# Minibinder substitutions against a putative ArsR family regulator

The target is a putative ArsR family transcriptional regulator from bacteria.

Target sequence: MTATTDPSAAPECVHPEAVERVVRNAPAPAEVATVAALFKLLGDPTRARLLYALLEAGELCVCDLAAATGTSETTVSQALRLLRGADVVDGRREGRNVFYRLADSHVRMLLEVSRTHVSHPTGLEPR

Starting binder sequence: PSRRGAMRLLRARFLILLHGVVRDPARRAELNRQMDAMWDELYGDDPSEETRRLREEMRAMRRQ

The two are predicted to dock like this:
Amino acid sequence: MTATTDPSAAPECVHPEAVERVVRNAPAPAEVATVAALFKLLGDPTRARLLYALLEAGELCVCDLAAATGTSETTVSQALRLLRGADVVDGRREGRNVFYRLADSHVRMLLEVSRTHVSHPTGLEPR
Amino acid sequence: PSRRGAMRLLRARFLILLHGVVRDPARRAELNRQMDAMWDELYGDDPSEETRRLREEMRAMRRQ
Repeated sequence: MTATTDPSAAPECVHPEAVERVVRNAPAPAEVATVAALFKLLGDPTRARLLYALLEAGELCVCDLAAATGTSETTVSQALRLLRGADVVDGRREGRNVFYRLADSHVRMLLEVSRTHVSHPTGLEPR
Repeated sequence: PSRRGAMRLLRARFLILLHGVVRDPARRAELNRQMDAMWDELYGDDPSEETRRLREEMRAMRRQ
């Protein structure tokens, strides 16, 4: 049936109550932009590997991160600069070295949840 | 991973990061309820100590 369309009569919503709830509860545009920027920052494979290394080890210097991830020290330093600028990691000096750690608790939790569900969503492993 | 599992993970990541940027107490309270429900969906039948510790870390994170 090639139905006649009346623009005033056909809003085309299948679930209007759900649509209304989504609109009413929508995050502010600035909040969405911030979350999207964080997803972009975290979505790089090299940066993701560094972050998981820090999650596992707690703290690592640039040379340890390079060794642990198979990534050049130059690339590691560039990635840490971006992550530090976004407050995702922080560095502390100890002697001649700067040790980096995850500084953002929400990013830490995102990494933990992502890790458990990429491998085994239920968390159980057979023996 | 399954399509259903991938969608649950995407929603969980979004809620976690959104909680980090939303400052209004009433909206944070709603996010906390959604995160509890999402947690139960992701881990609800996993009794492991690792999952229990992760739950405690999530609750501590939400107090920030």

Every structure and outcome here is a computed prediction, and none rests on a binding measurement.

## Design 1: L17T

How does threonine at binder position 17 compare with the reference, the best design so far (here, the starting binder)?

Result: Predicted binding is greatly reduced, and L17T is dropped. Leu17, in the binder's first helix, rests against target Val35, Leu38, Phe39 and Leu110, whereas the variant cannot be placed reliably. Shorter and partly polar, threonine probably fills this hydrophobic patch poorly.

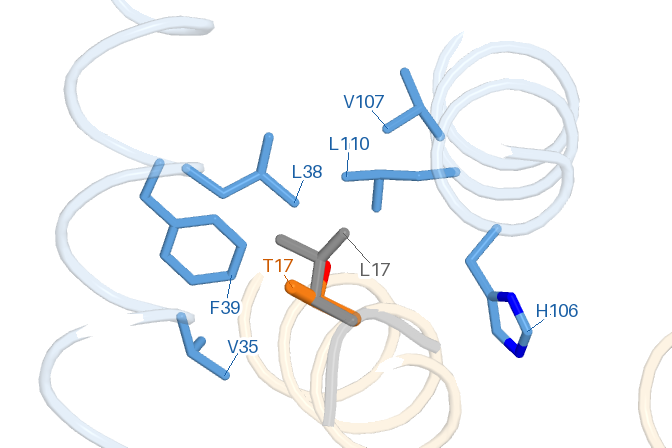
L17T near target Val35, Leu38, Phe39 and Leu110, with the old side chain gray, the new one orange and target residues blue. In every panel, a dashed line is a polar contact in that particular model; the text counts only contacts that most of the models share.

## Design 2: L42Q, Y43W, L54A

What happens when the binder's second and third helices change together?

Result: This is a much poorer predicted binder, so the reference stays. Originally, Leu42 and Tyr43 touch target His117, Tyr43 hydrogen-bonds to target Thr116, and Leu54 meets target Met109 and Glu112. The variant has no dependable bound model. Added polarity, a bulkier ring or lost packing could each be responsible.

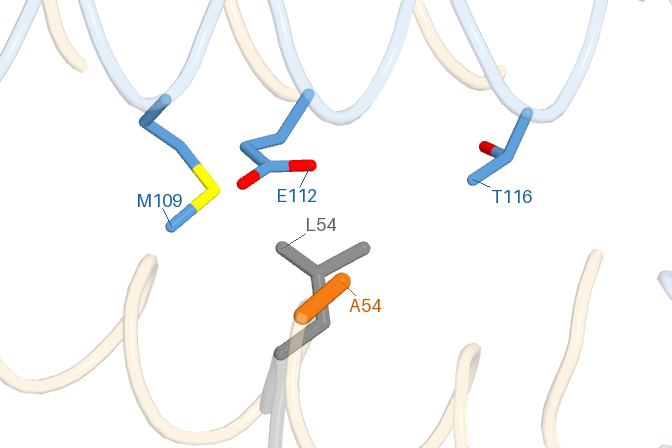
L54A near target Met109, Glu112 and Thr116, with the variant overlaid on the earlier design's pose.

## Design 3: R13N

What does asparagine do in place of arginine in the binder's first helix?

Result: Predicted binding is improved, and this design becomes the reference. Like arginine, Asn13 lies against target Phe39 and Leu110 and hydrogen-bonds to target Ser114, so the contacts do not explain the gain. A compact, neutral residue may be easier to bury beside hydrophobic groups than a long, charged one.

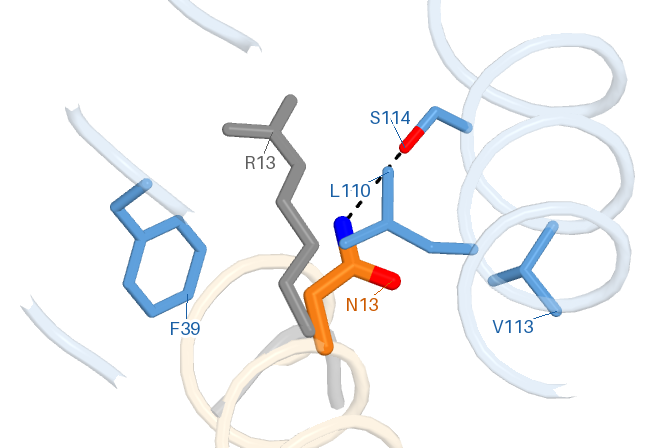
R13N beside target Phe39, Leu110, Val113 and Ser114.

## Design 4: F14Y, Y43F, D45G

What follows from swapping two aromatic residues and putting glycine in a binder loop?

Result: Predicted binding is essentially unchanged, and the set is not kept. Tyr14 retains phenylalanine's contacts with target Val35 and Phe39. Phe43 loses the hydrogen bond to target Thr116 but packs against it, Val113 and His117. Position 45 makes no lasting contact either way. Binder Leu10 and Leu54 also reach target Phe39 and Thr116, respectively, so extra packing may offset the lost bond.

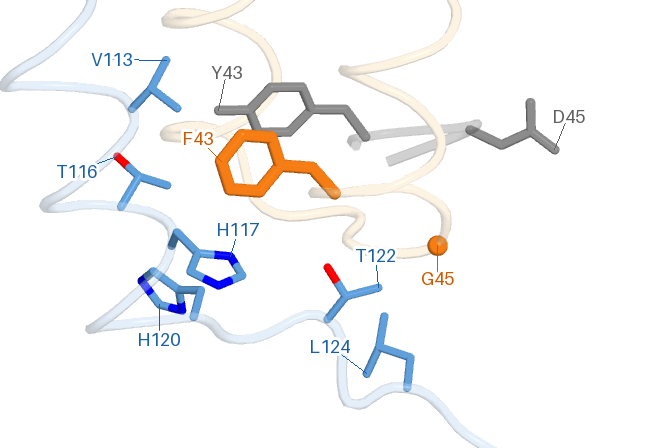
Y43F and D45G, shown with target Val113, Thr116, His117 and His120.

## Design 5: H19R

How does arginine compare with histidine at position 19 of the binder's first helix?

Result: The design is expected to be a weaker binder and is set aside. Both residues touch and hydrogen-bond to target His106, leaving the loss unexplained by contacts. Arginine's flexibility or charge may suit this spot less well than a compact ring.

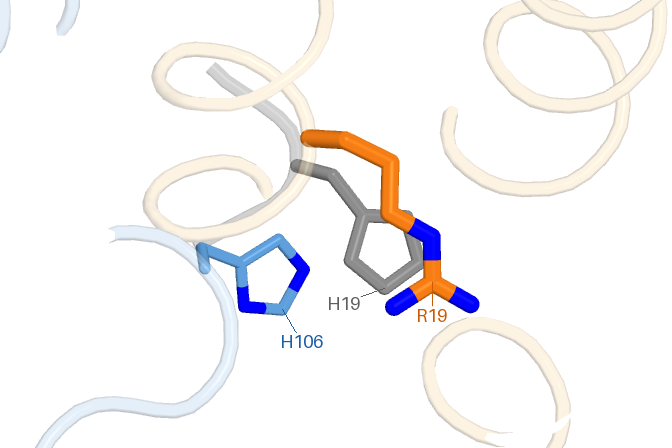
H19R next to target His106.

## Design 6: I16L, V21A, L42I

What is the effect of exchanging three nonpolar binder residues for other nonpolar ones?

Result: The variant is predicted to bind far more weakly and is discarded. In the reference, Ile16 sits against target His106, Met109, Leu110 and Val113, Val21 against target Glu31 and Thr34, and Leu42 against target His117. No reliable complex emerges after the substitutions. Side-chain shape and size probably matter here, though no single position can be blamed.

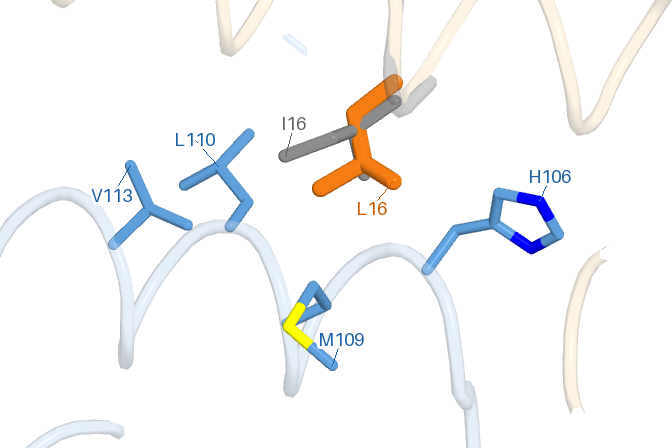
I16L among target His106, Met109, Leu110 and Val113.

## Design 7: L9Q

How does glutamine fare at position 9, early in the binder's first helix?

Result: Predicted binding is reduced, so Leu9 stays. Leucine spans target Val113, Ser114 and His117, while glutamine touches only Ser114, forming a hydrogen bond with it. That bond apparently does not repay the lost packing, perhaps because both partners can already bond to water.

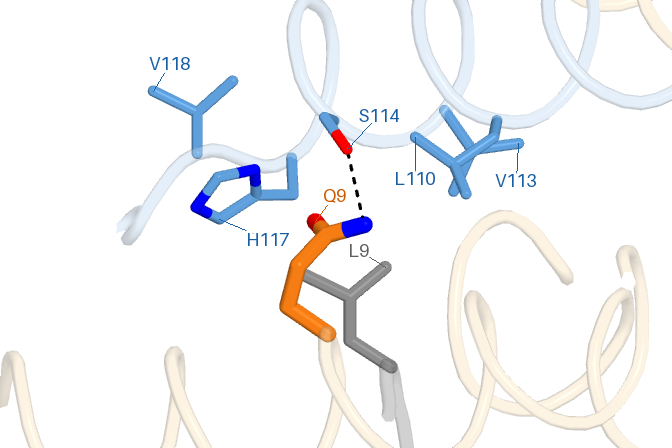
L9Q near target Val113, Ser114 and His117.

## Design 8: E57W

What does tryptophan do in place of glutamate in the binder's third helix?

Result: This design is expected to be a much weaker binder and is not adopted. Glu57 lies near the similarly charged target Glu112. Trp57 removes that pairing and lies against target Arg108, Met109 and Glu112, while binder Leu54 gains contact with target Thr116. These contacts do not account for the loss, although a bulky ring may fit awkwardly among charged neighbors.

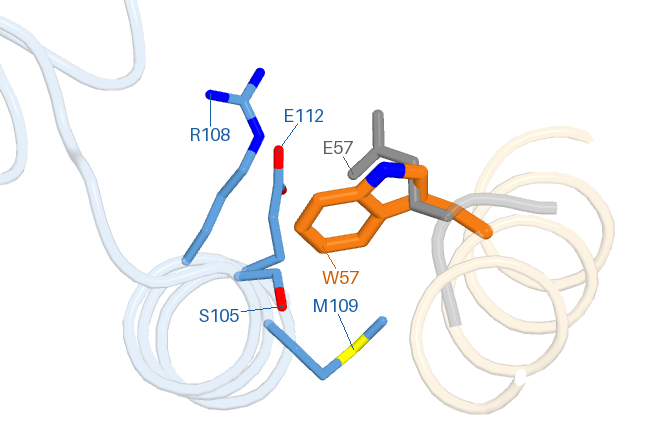
E57W beside target Arg108, Met109 and Glu112.

## Design 9: N13L, F14Y, W39F

What comes of pairing leucine at binder position 13 with two aromatic substitutions?

Result: Predicted binding stays about the same, as the reference stands. Leu13 gives up the hydrogen bond to target Ser114, keeps target Phe39 and Leu110, and adds Val113. Tyr14 holds target Val35 but loses Phe39, and binder Leu9 loses target Ser114. Binder position 39 makes no persistent contact either way. Position 13's hydrogen bond seems replaceable, at least in this combination.

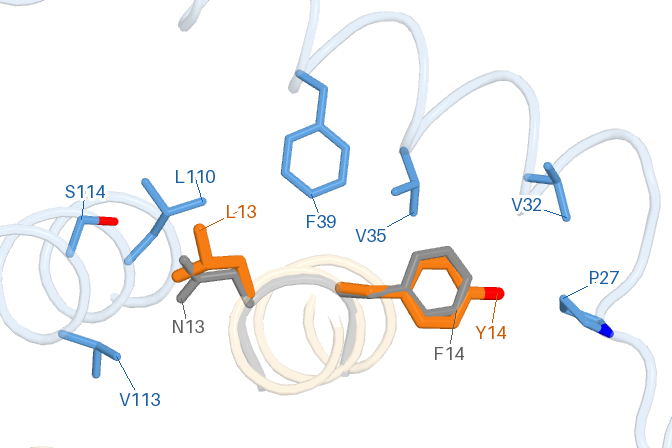
N13L and F14Y near target Val35, Phe39, Leu110, Val113 and Ser114.

## Design 10: G5S, A12L, D45G

What happens when three binder positions without steady target contacts change?

Result: The design is a better predicted binder and becomes the reference, carrying all three substitutions alongside R13N. In the first helix, Leu12 now packs against target Val113 and Ser5 grazes target His117. Gly45, in a loop, still has no stable contact, while binder Leu54 reaches target Thr116. Extra hydrophobic coverage of Val113 is a plausible cause, but no substitution is tested alone.

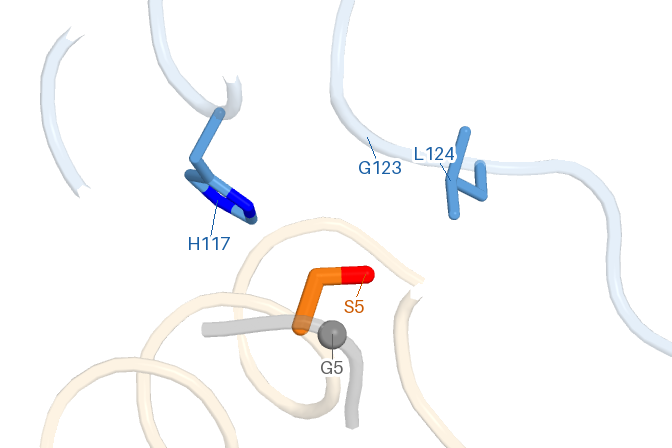
G5S near target His117, Gly123 and Leu124.

## Design 11: E30A, E57K, M61L

How does the binder respond to losing two negative charges and a methionine?

Result: No clear change in predicted binding appears, and the set is left out. Lys57 turns the like-charge pairing with target Glu112 into a salt bridge. Leu61 meets target Ser105, His106 and Met109, just as methionine does, and position 30 has no regular target partner. Binder Ser5 gains a hydrogen bond to target His117, which binder Tyr43 also touches, yet these additions bring no net benefit.

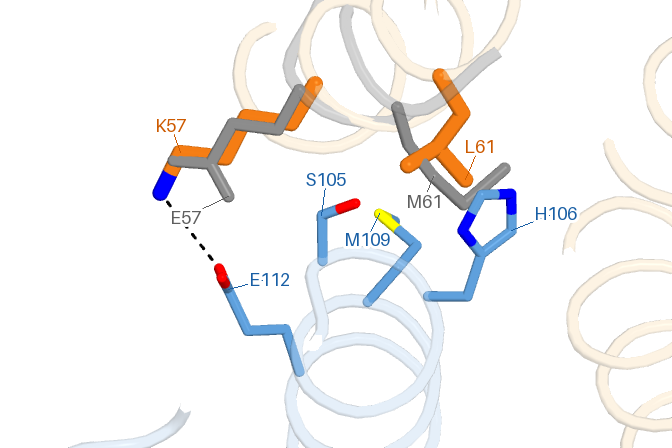
M61L and E57K with target Ser105, His106, Met109 and Glu112.

## Design 12: L9H, L17D, L42I

What happens when histidine, aspartate and isoleucine replace three binder leucines?

Result: Predicted binding falls sharply, and the reference is retained. There, Leu9 covers target Val113, Ser114 and His117, Leu17 fills the hydrophobic patch around target Leu38, and Leu42 only brushes target His117. The variant's placement is too uncertain to describe. Burying aspartate's charge is a likely problem, consistent with L17T, but the other substitutions may contribute.

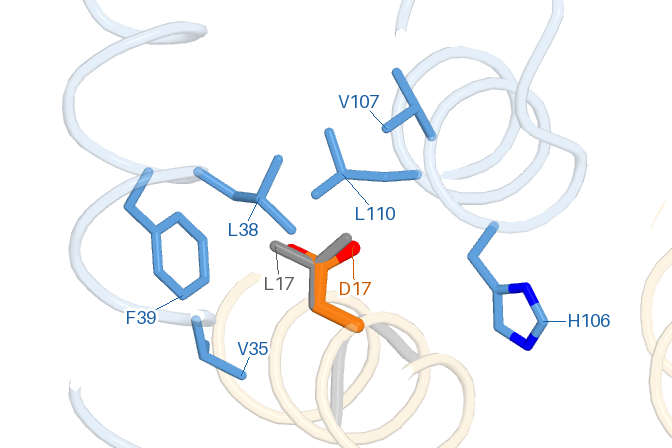
L17D near target Val35, Leu38, Phe39 and Leu110, with the variant overlaid on the earlier design's pose.

## Design 13: G20A, E57D, Q64E

What do an added methyl group and two acidic replacements do to the binder?

Result: The variant is predicted to bind more weakly and is not carried forward. Gly20, in the first helix, makes a backbone hydrogen bond to target His106, whereas Ala20 only presses against it. Asp57 remains near the negative target Glu112, and terminal Glu64 preserves glutamine's hydrogen bond to target Ser105. The lost backbone bond is a reasonable suspect, though its effect is not isolated.

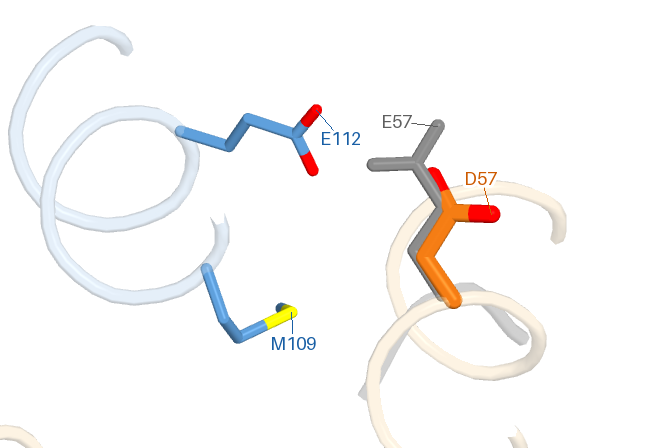
E57D near target Met109 and Glu112.

## Design 14: E57K

What does reversing the charge at binder position 57 do on its own?

Result: Predicted binding is effectively unchanged, so Glu57 remains. Lysine lies against target Glu112 and forms a salt bridge, replacing the like-charge pairing. Water may screen these charges enough that neither arrangement matters much.

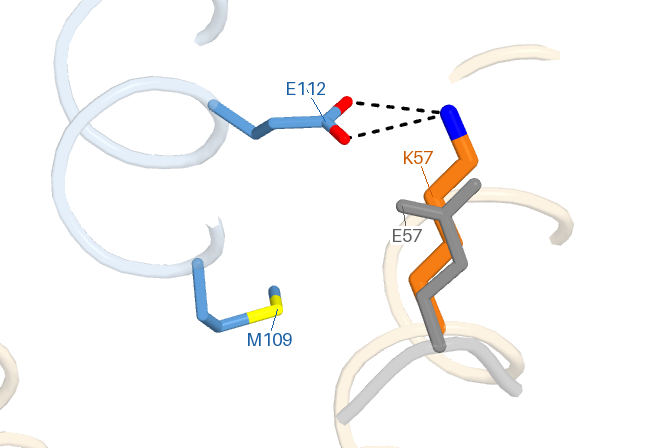
E57K beside target Met109 and Glu112.

## Design 15: T51V

How does valine compare with threonine at position 51 in the binder's third helix?

Result: The two are about equal as predicted binders, and Thr51 stays. Threonine has no consistent target contact, and the similarly sized valine just skims target His120. The position is probably too peripheral for added hydrophobicity to count.

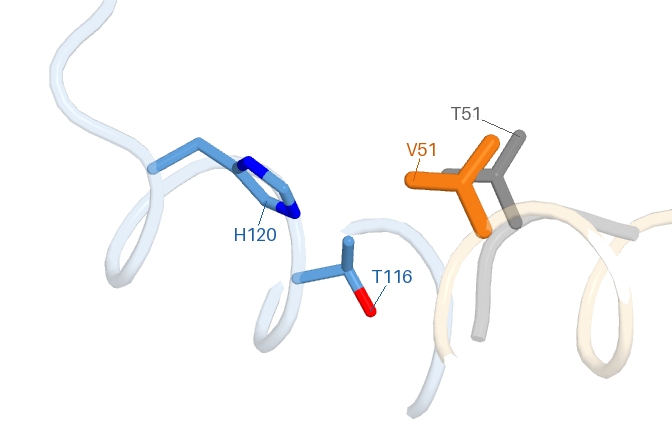
T51V near target Thr116 and His120.

## Design 16: L17V

What is the effect of valine at binder position 17?

Result: This is a poorer predicted binder, and Leu17 is kept. Valine still meets target Val35, Leu38 and Phe39 but misses Leu110. Binder Asn13 and Phe14 also lose target Phe39, although binder Pro1 gains target His117. The milder loss than with threonine, on an earlier reference, suggests that both nonpolar character and leucine's reach matter.

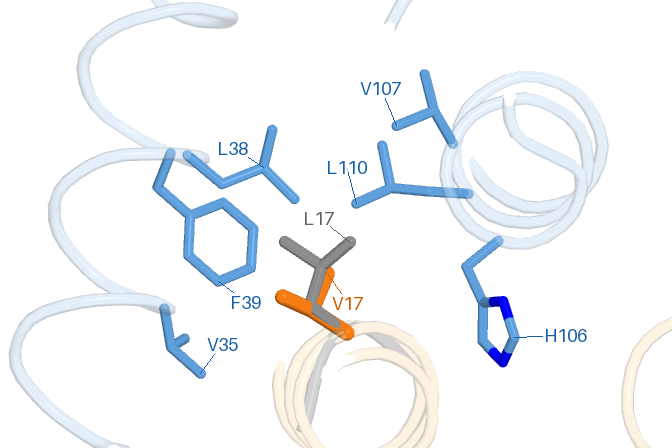
L17V among target Val35, Leu38, Phe39 and Leu110.

## Design 17: A6L, M61L, Q64R

What follows from substitutions near both ends of the binder?

Result: Predicted binding is reduced, and none is adopted. Leu6, like alanine, makes only glancing contact with target His117, to which binder Ser5 gains a hydrogen bond. Leu61 keeps target Ser105, His106 and Met109. Arg64 loses glutamine's hydrogen bond to target Ser105. That may explain the decline, since M61L also appears in the neutral Design 11, but A6L cannot be excluded.

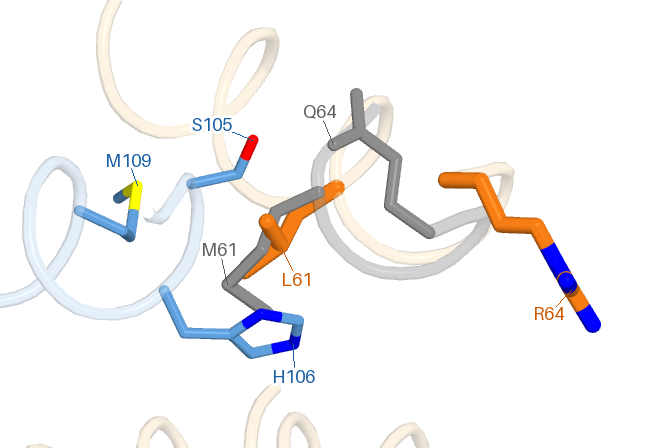
M61L and Q64R near target Ser105, His106 and Met109.

## Design 18: P1S

What does serine do in place of the binder's first residue?

Result: Predicted binding is about the same, and Pro1 remains. Neither residue stays in contact with the target, which probably explains why the choice matters little.

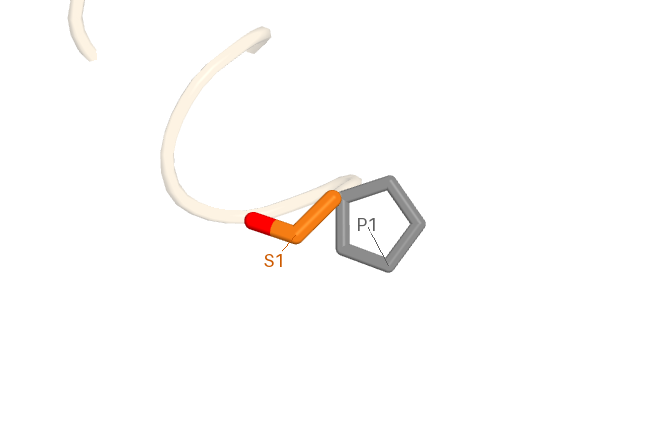
P1S, with no target residue close enough to be drawn.

## The final design and what the target favors

Design 10 is the best overall, carrying G5S, A12L, R13N and D45G. It is predicted to bind far more tightly than the starting binder, with a confidently modelled interface.

Final binder sequence: PSRRSAMRLLRLNFLILLHGVVRDPARRAELNRQMDAMWDELYGGDPSEETRRLREEMRAMRRQ

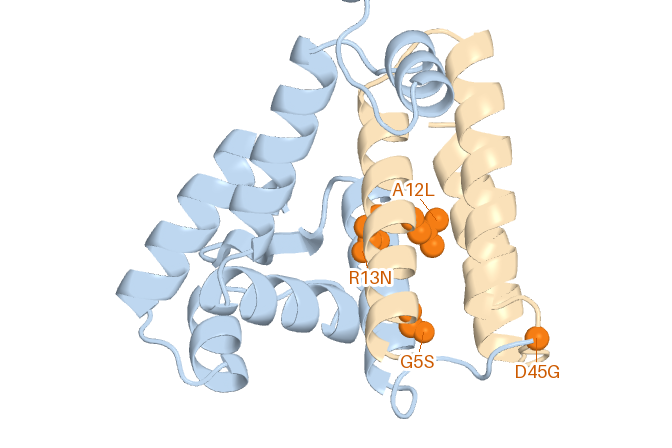
The final complex, with the target pale blue, the binder pale orange and side chains that differ from the start as orange spheres.

The predictions favor a largely hydrophobic first helix laid across the target's helices. Binder position 17 prefers leucine, reaching target Val35, Leu38, Phe39 and Leu110, and Leu9 is preferred over glutamine against target Val113, Ser114 and His117. Binder Leu12, Phe14, Ile16, Leu18 and Val21 extend this surface, though their individual contributions are not isolated. At position 13, neutral asparagine is favored over arginine, and leucine appears tolerable in combination.

Around target His106, the models favor binder His19 and, less certainly, Gly20 with its backbone hydrogen bond. Binder Tyr43, Leu54, Met58 and Met61 add packing along the target helix bearing Met109 and Val113. At the edges, binder Arg27 pairs with target Glu31, and binder Gln64 hydrogen-bonds to target Ser105.

The predictions argue against shorter or polar residues at binder position 17, glutamine at 9, arginine at 19 and tryptophan at 57. They also suggest caution in reshaping several packed side chains at once, and offer no clear reward for a salt bridge to target Glu112.